# Antibody Fv design against a PemK/MazF family toxin

The target is a bacterial PemK/MazF family toxin from a type II toxin-antitoxin system.

Target sequence: MTNYKRGDIVIVSFVFSDESGVKQRPAVIISTDAYHRQRQEVIIQAVTSRTDRILTGDYLIRDWKQAKLVSPSVATGIIRTVKRDMIIRKLGTLSNYDLNEIEHKLISIIGLKRSVAK

Starting Fv, with the heavy chain (HC) and light chain (LC) each numbered sequentially: VH: EVQLVESGGGLVQPGGSLRLSCAASGFTFKSYTMNWVRQAPGKGLEWVGEIYTFLGKTTTHYAESVKGRFTISRDDSKNSLYLQMNSLKTEDTAVYYCARDDNLPKYGASSTGGLDPWGQGTTVTVSS VL: DIVMTQTPLSLSVTPGQPASISCKSSQSLEDEYRSLHLNWVLQKPGQSPQRLIYEASYRDSGVPDRFSGSGSGTDFTLKISRVEAEDVGVYYCMQSKKYKTFGQGTKLEIK

The predicted pose of the binder on its target:
């Protein structure tokens, strides 16, 4: 029984909307334990190794080796809700620094007006 | 070493049936989407279809040219992929390859590496 | 269906000279995660197809560095900086975003 936590880097298996085969991709869990206790879903932010274009809401992960990613990677501004059983395994966990930076990007993307606490 | 070996090709008359097999080794077969691709004599490559398992459900997809006539199946306990071809037409004459989707995340991205490896192919000839 | 168009369909190249093959898709091959679902496949005479390039620009293991892939969206290019005799065969681009679709192939010959 695997208990995934906010900041975990996981491999998610999913099918595109056109059902063109099974794809696997790294993602960051951004949902809280309280969210997980009441649902079979988690909220993720997709991760890509394509670092050549940084879009609004993206964050270039500083400590990618510590997180067990295999190359420099971007936490994209693409947020999805997925079922827990779509998670294949955990790779690692983001550093506190990278997680805080992602949180600031999320606040901006969603248009939240809360005070930033570190 | 990862290997795919097709078999079951041969000569068949139009309207006939034939079953192709692909024996896989050197990888966790059940974790991968598998494909059939064909090549008519002197022509290019044409995708035939795919089979994958997701959340316990096995799904197949087919090219329009073979839909309703061809059936892809797999036996994960035998590391084997199959293509059942019914109502064969002369235009189905081709070399048939099995190929594996390379769907493992290698560079922090989805596994979009296409088809690797390919088998050696097996020849199907449909003629009267 | 995503249609793949290759140009040229045939190349005759003096050894040591460069070669370039263009591939255009009818739809973007970039997914929402910016992965590029474009692949290059080589079929040497009498052999089965083999992967050369995946994700538009990554060389498969054992592929010489004189091969390079580039492009994005709908326009992709395979370049060979100096063609050698062992490079003869048919080159296919293949999209793997929505099922699989191959270009018509480009036959490379040595003059």
């Amino acid at each position: 029984m695997t208990n995934y936590k906010r900041g975990d880097i996981v491999i998610v298996s999913f099918v595109f909307s056109d059902e063109s085969g099974v794809k696997q991709r790294p993602a960051v869990i951004i949902s809280t334990d309280a969210y997980h206790r009441q649902r079979q879903e988690v909220i993720i932010q997709a991760v890509t190794s394509r670092t050549d274009r940084i879009l609004t809401g993206d964050y270039l992960i500083r400590d990618w080796k510590q997180a067990k990613l295999v190359s420099p990677s971007v936490a994209t501004g693409i947020i999805r809700t997925v079922k827990r059983d779509m998670i294949i395994r955990k790779l690692g966990t983001l550093s506190n620094y990278d997680l805080n930076e992602i949180e600031h990007k999320l606040i901006s993307i969603i248009g939240l007006k809360r005070s930033v606490a570190k | 070493e990862v290997q795919l070996v097709e078999s079951g090709g041969g000569l068949v008359q139009p309207g006939g049936s034939l079953r192709l097999s692909c024996a896989a080794s050197g990888f966790t077969f059940k974790s991968y989407t598998m494909n059939w691709v064909r090549q008519a004599p002197g022509k290019g490559l044409e995708w035939v279809g795919e089979i994958y398992t997701f959340l316990g459900k096995t799904t197949t997809h087919y090219a329009e040219s073979v839909k309703g006539r061809f059936t892809i199946s797999r036996d994960d306990s035998k590391n084997s992929l199959y293509l059942q071809m019914n109502s064969l037409k002369t235009e189905d004459t081709a070399v048939y390859y099995c190929a594996r989707d390379d769907n493992l995340p290698k560079y922090g991205a989805s596994s979009t590496g296409g088809l690797d490896p390919w088998g050696q192919g097996t020849t199907v000839t449909v003629s009267s | 269906d995503i249609v793949m168009t290759q140009t040229p369909l045939s190349l005759s190249v003096t050894p040591g000279q460069p070669a370039s093959i263009s591939c255009k898709s009818s739809q973007s091959l970039e997914d929402e995660y910016r992965s590029l679902h474009l692949n290059w496949v080589l079929q040497k005479p009498g052999q089965s197809p083999q992967r050369l390039i995946y994700e538009a620009s990554y060389r498969d293991s054992g592929v010489p560095d004189r091969f390079s892939g580039s492009g994005s969206g709908t326009d992709f290019t395979l370049k060979i900086s100096r063609v050698e005799a062992e490079d003869v065969g048919v080159y296919y681009c293949m999209q793997s975003k929505k099922y699989k679709t191959f270009g018509q192939g480009t036959k490379l010959e040595i003059k």

All structures and outcomes here are computed predictions, untested by experiment.

## Round 1: LC S35D/Y58H

LC Ser35 only grazes target Arg25 and Arg50, and LC Tyr58 grazes target Ser49 and Arg50. The complex bearing S35D/Y58H is predicted to be about as tight as that of the starting design, which remains the baseline.

LC Asp35 forms a salt bridge with target Arg25 and a hydrogen bond to target Thr48, while LC His58 bonds to target Ser49. The cost of stripping water from these polar groups may cancel the benefit.

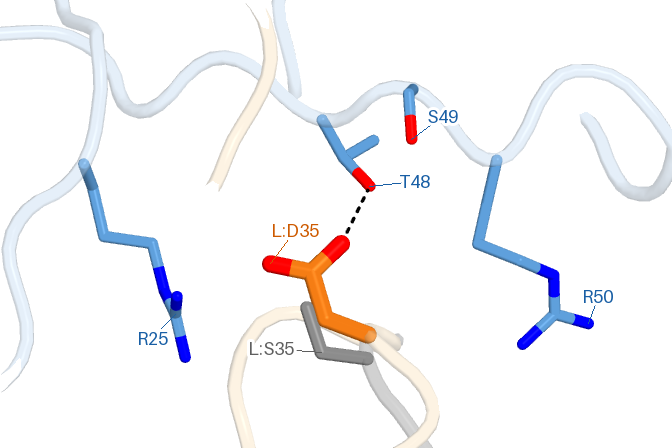
LC S35D, with the old side chain in gray, the new one in orange, and target Arg25, Thr48, Ser49 and Arg50 in blue. Only one of the repeated predictions is pictured each time, with dashes for its possible hydrogen bonds; only those that persist from model to model count as bonds in the text.

## Round 2: HC N103Q/G108L

In CDR-H3, HC Asn103 lightly contacts target Val22 and Gln24, and HC Gly108 skims a target patch including Pro26, Val70 and Ser71. For this variant, the predicted result is a gain in binding, and it becomes the baseline.

HC Gln103 packs against target Gln24, and HC Leu108 against target Val70. The larger side chains plausibly close gaps, though neither mutation can be credited alone.

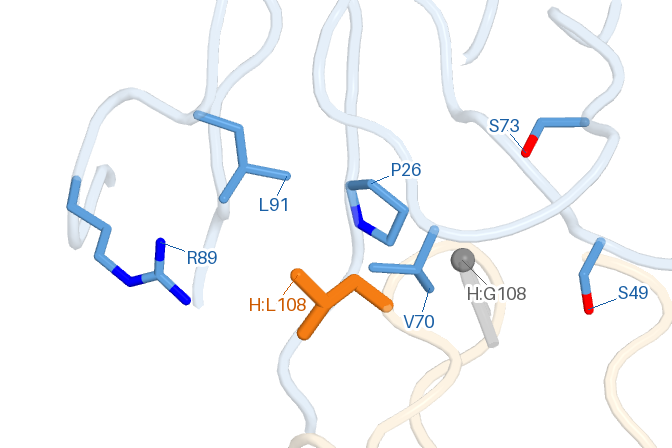
HC G108L near target Pro26, Val70 and Leu91.

## Round 3: LC Y33F

LC Tyr33, in CDR-L1, rests on target Arg25, Ala46 and Ile78. It hydrogen-bonds to target Arg80 and, through its backbone, to target Thr48. Y33F leaves predicted affinity essentially as is and is not kept.

LC Phe33 loses both bonds but extends its packing to target Phe14, Phe16 and Arg80. This looks like an even trade of polar for nonpolar contact.

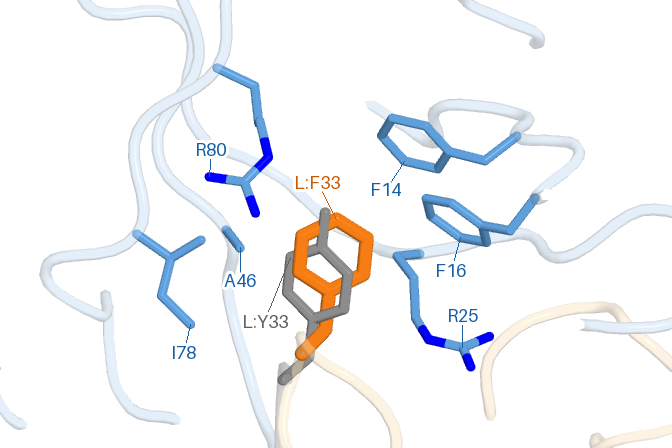
LC Y33F among target Phe14, Phe16, Arg25, Ala46, Ile78 and Arg80.

## Round 4: HC Y52I

HC Tyr52, in CDR-H2, lies against target loop residues Gly21 and Val22. Predicted binding after Y52I deteriorates, so the baseline stands.

Isoleucine touches the same residues, although CDR-H3 loses contacts with target Val70 and Ser49. A flat ring may cover this loop better than a branched side chain does.

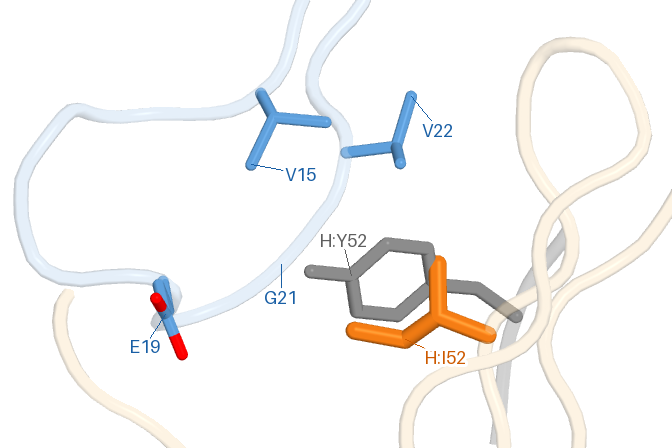
HC Y52I beside target Val15, Gly21 and Val22.

## Round 5: HC T33S/Y52I

HC Thr33, in CDR-H1, has marginal contact with target Val22, while HC Tyr52 covers target Gly21 and Val22. The complex bearing T33S/Y52I is predicted to be far looser than the baseline, and both mutations are dropped.

HC Ser33 has no stable target contact, and HC Ile52 holds only target Val22. The loss exceeds that of Y52I alone, suggesting that threonine's methyl group helps seat the loop, at least when the ring is absent.

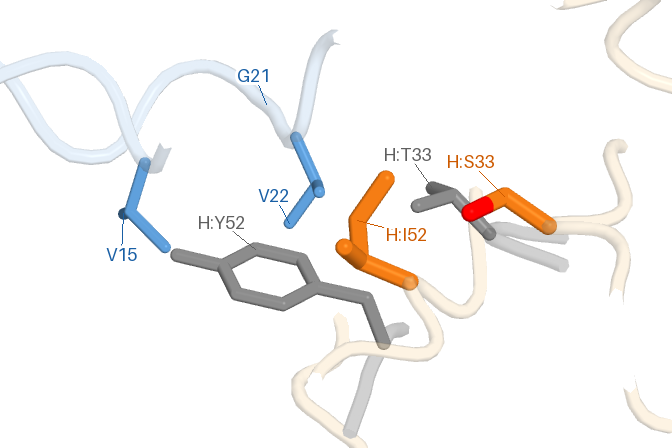
HC T33S/Y52I with target Val15, Gly21 and Val22.

## Round 6: HC F29N and LC D31S/Y33F

HC Phe29 makes no lasting target contact, LC Asp31 pairs with target Arg25, and LC Tyr33 rests on target Arg25, Ala46 and Ile78. The computed result is a gain in binding, and all three mutations enter the baseline.

HC Asn29 stays off the target, LC Ser31 hydrogen-bonds to target Glu19, and LC Phe33 again reaches target Phe14 and Phe16. Elsewhere, HC Thr33 bonds to the target Val22 backbone and HC Glu50 to target Ser20. Since Y33F alone is neutral, the gain probably needs at least one of the other mutations, perhaps the removal of a negative charge near target Glu19.

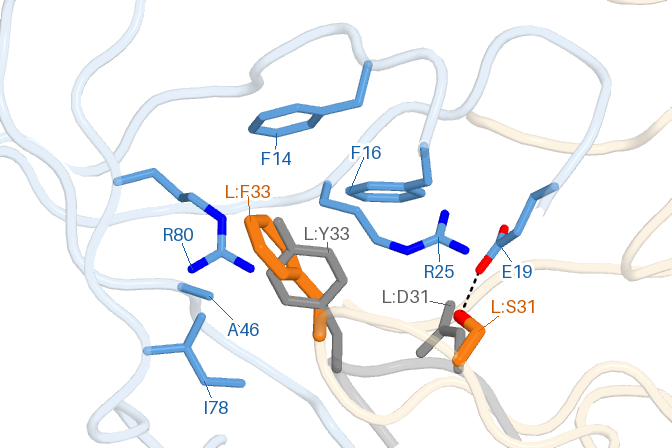
LC D31S/Y33F with target Phe14, Phe16, Glu19 and Arg25.

## Round 7: HC E50S

HC Glu50, in CDR-H2, hydrogen-bonds to target Ser20. E50S greatly weakens predicted affinity and is discarded.

HC Ser50 no longer engages the target, and CDR-L1 loses polar links to target Glu19 and Arg80. Serine is probably too short to anchor the loop.

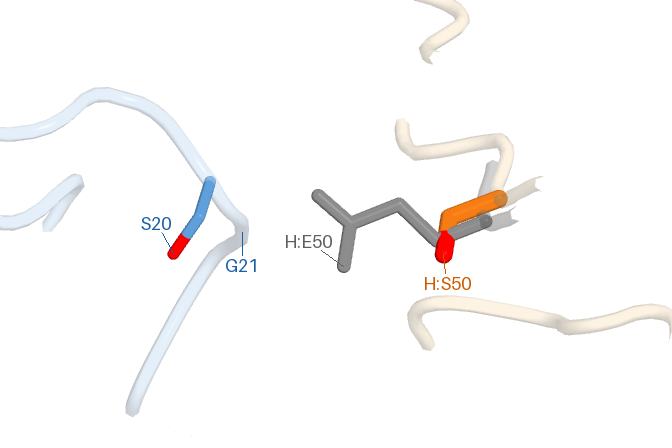
HC E50S beside target Ser20 and Gly21.

## Round 8: HC E50D

This mutation shortens HC Glu50, the partner of target Ser20, while keeping its charge. Modelled binding after E50D deteriorates, and glutamate stays.

HC Asp50 also loses the hydrogen bond. The loss is milder than with serine, but charge apparently cannot replace reach.

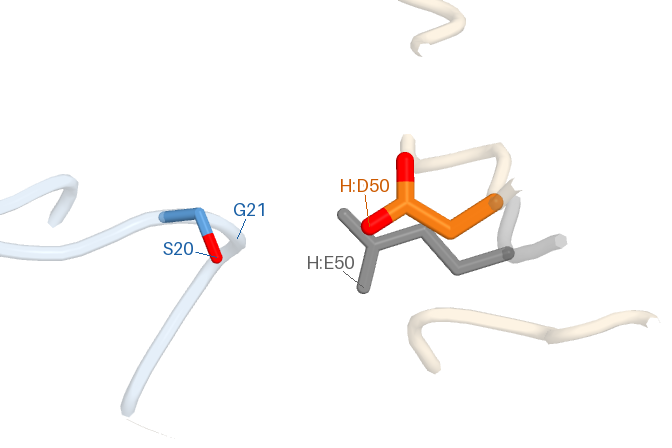
HC E50D beside target Ser20 and Gly21.

## Round 9: HC S110F

HC Ser110, in CDR-H3, sits against target Ser49. The complex bearing S110F is expected to be about as tight as the baseline, which is retained.

HC Phe110 likewise contacts only target Ser49. There seems to be room for the ring but little for it to bury.

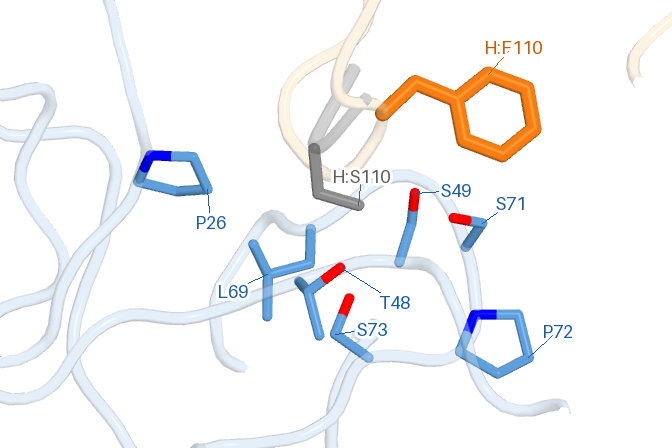
HC S110F near target Pro26, Ser49 and Ser71.

## Round 10: LC S31T/Y58F

LC Ser31 hydrogen-bonds to target Glu19, and LC Tyr58, in CDR-L2, brushes target Ser49 and Arg50. The predicted result for this pair is a loss of binding, so neither is kept.

LC Thr31 retains the bond and presses on target Glu19, while LC Phe58 packs against target Arg50. LC Glu55 loses its salt bridge to that arginine, which may contribute, but the effects of the two mutations cannot be separated.

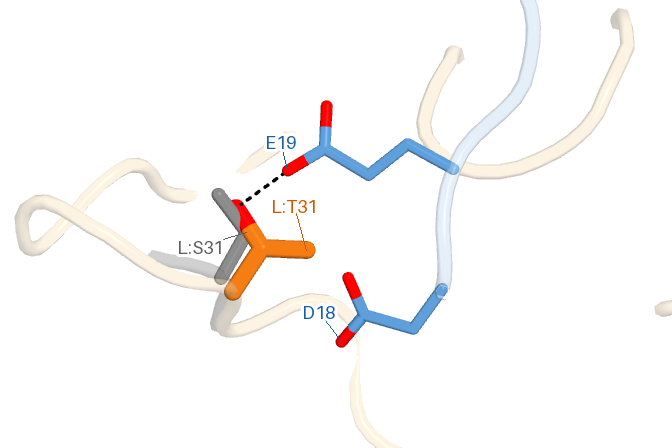
LC S31T beside target Asp18 and Glu19.

## Round 11: LC H37E

LC His37, in CDR-L1, hydrogen-bonds to target Glu19 and leans on target Lys23. H37E improves predicted affinity and joins the baseline.

LC Glu37 forms salt bridges with target Lys23 and Arg25. Their attraction likely outweighs repulsion from nearby target Glu19.

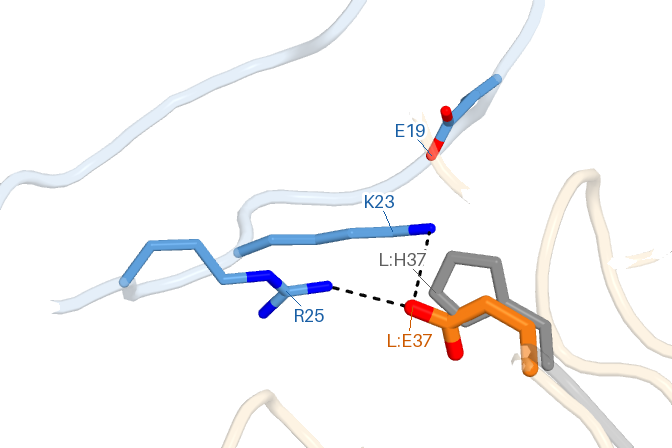
LC H37E among target Glu19, Lys23 and Arg25.

## Round 12: HC Y52T/L108V

HC Tyr52 now covers target Val15 and Gly21, and HC Leu108 meets target Leu91. Predicted binding after Y52T/L108V deteriorates, and the pair is dropped.

HC Val108 still meets target Leu91. HC Thr52 contacts target Gly21 and Val22 but not Val15, and HC Glu50 loses its bond to target Ser20. Given round 4, the missing ring is the likelier cause, though it is not isolated here.

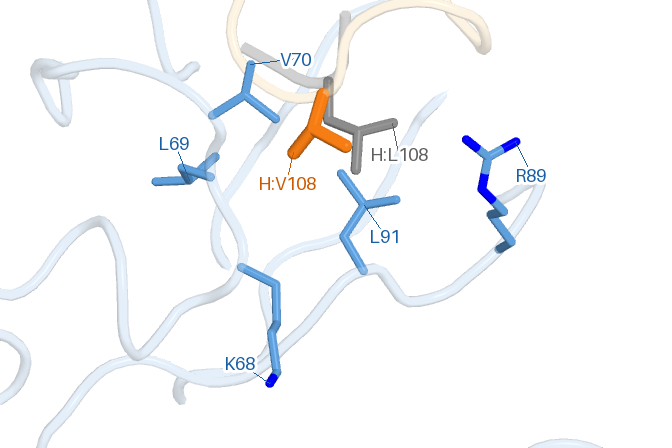
HC L108V near target Val70, Arg89 and Leu91.

## Round 13: HC L108K

HC Leu108 makes a nonpolar contact with target Leu91. The complex bearing L108K is predicted to be about as tight as the baseline, so leucine stays.

HC Lys108 only skims target Val70, while LC Ser31 gains a hydrogen bond to target Arg25. The leucine contact appears dispensable.

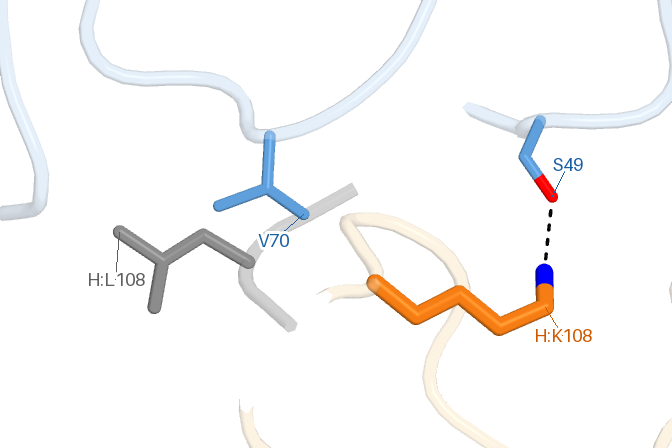
HC L108K near target Ser49 and Val70, with the old binder laid onto the new pose.

## Round 14: HC S110D and LC Y99R

HC Ser110 now just brushes target Pro26 and Ser49. LC Tyr99, in CDR-L3, packs against target Ser20 and bonds to it through its own backbone. The computed result is parity in binding with the baseline, which is unchanged.

HC Asp110 hydrogen-bonds to target Ser49, while LC Arg99 keeps the backbone bond but loses the packing. The effects may cancel, or both may be small.

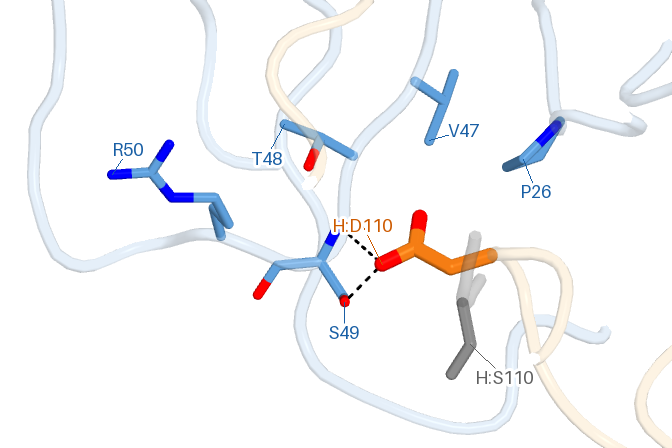
HC S110D near target Pro26, Ser49 and Arg50.

## Round 15: LC R34S

LC Arg34, in CDR-L1, forms a salt bridge with target Asp58 and lies along target Leu55 and Ile78, close to target Arg53. R34S weakens predicted affinity and is discarded.

Serine preserves only a backbone hydrogen bond to target Arg50. Arginine's length and charge pairing seem worth more than any repulsion from target Arg53.

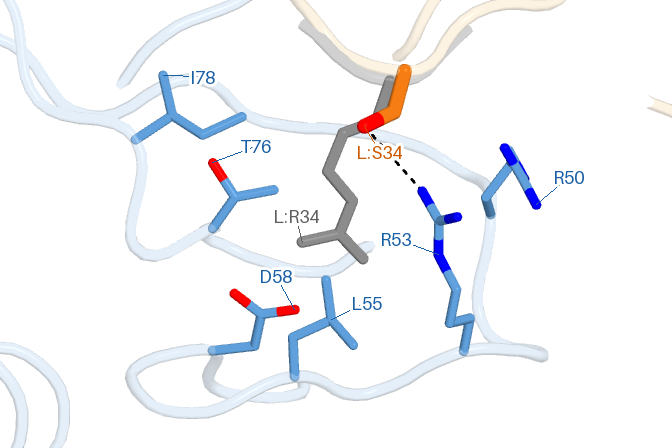
LC R34S among target Arg50, Arg53, Leu55, Asp58 and Ile78.

## Round 16: HC Y52D/F54R and LC S35A

HC Tyr52 covers target Val15 and Gly21, and HC Phe54 rests on target Ser13, Phe14, Val15 and Met86. LC Ser35 hydrogen-bonds to target Arg25. Predicted binding after these mutations deteriorates sharply, and none is kept.

HC Asp52 scarcely reaches target Val22, HC Arg54 contacts only target Val15 and Val22, and LC Ala35 disengages. HC Thr33 and HC Glu50 also lose their bonds to the target loop. Placing charges on a largely nonpolar patch is a plausible cause, though no single mutation can be blamed.

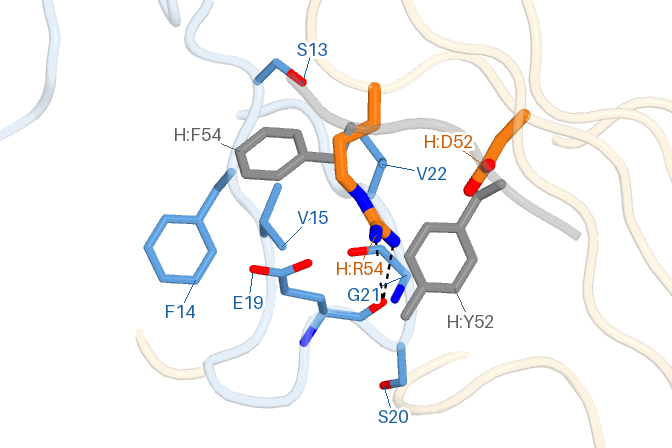
HC Y52D/F54R with target Phe14, Val15, Gly21 and Val22.

## Best design

The round 11 baseline is the best overall and is predicted to bind far better than the start. It carries HC F29N/N103Q/G108L and LC D31S/Y33F/H37E.

Final sequence: VH: EVQLVESGGGLVQPGGSLRLSCAASGFTNKSYTMNWVRQAPGKGLEWVGEIYTFLGKTTTHYAESVKGRFTISRDDSKNSLYLQMNSLKTEDTAVYYCARDDQLPKYLASSTGGLDPWGQGTTVTVSS VL: DIVMTQTPLSLSVTPGQPASISCKSSQSLESEFRSLELNWVLQKPGQSPQRLIYEASYRDSGVPDRFSGSGSGTDFTLKISRVEAEDVGVYYCMQSKKYKTFGQGTKLEIK

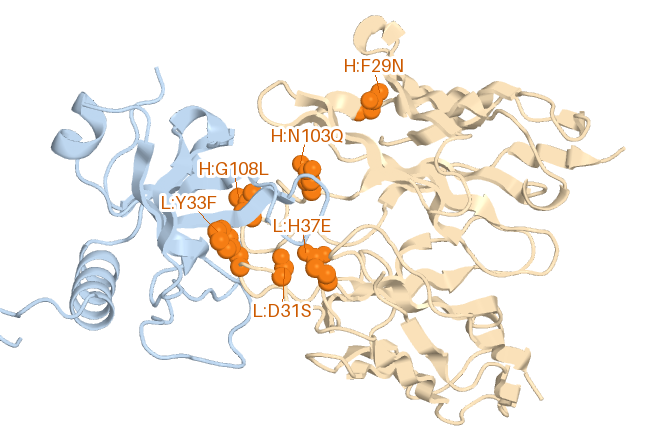
The final complex, with the target in pale blue, the binder in pale orange and the side chains that differ from the start as orange spheres.

## What the target favors

On the target loop from Val15 to Val22, the predictions favor a long acidic side chain at HC Glu50, an aromatic ring at HC Tyr52 and threonine at HC 33. HC Phe54 probably suits the adjoining nonpolar patch, although it is only changed in combination.

In CDR-L1, they favor LC Glu37 facing target Lys23 and Arg25, and LC Arg34 reaching target Asp58. Either phenylalanine or tyrosine serves at LC 33. LC Ser31 and HC Gln103 belong to favorable combinations, while HC 108 and HC 110 tolerate quite different side chains.

The predictions argue against shortening HC Glu50 or LC Arg34, and against replacing the CDR-H2 rings with smaller or charged residues. Extra hydrogen bonds around target Ser49 bring no predicted affinity gain in rounds 1 and 14, so new contacts alone are a poor reason to keep a mutation.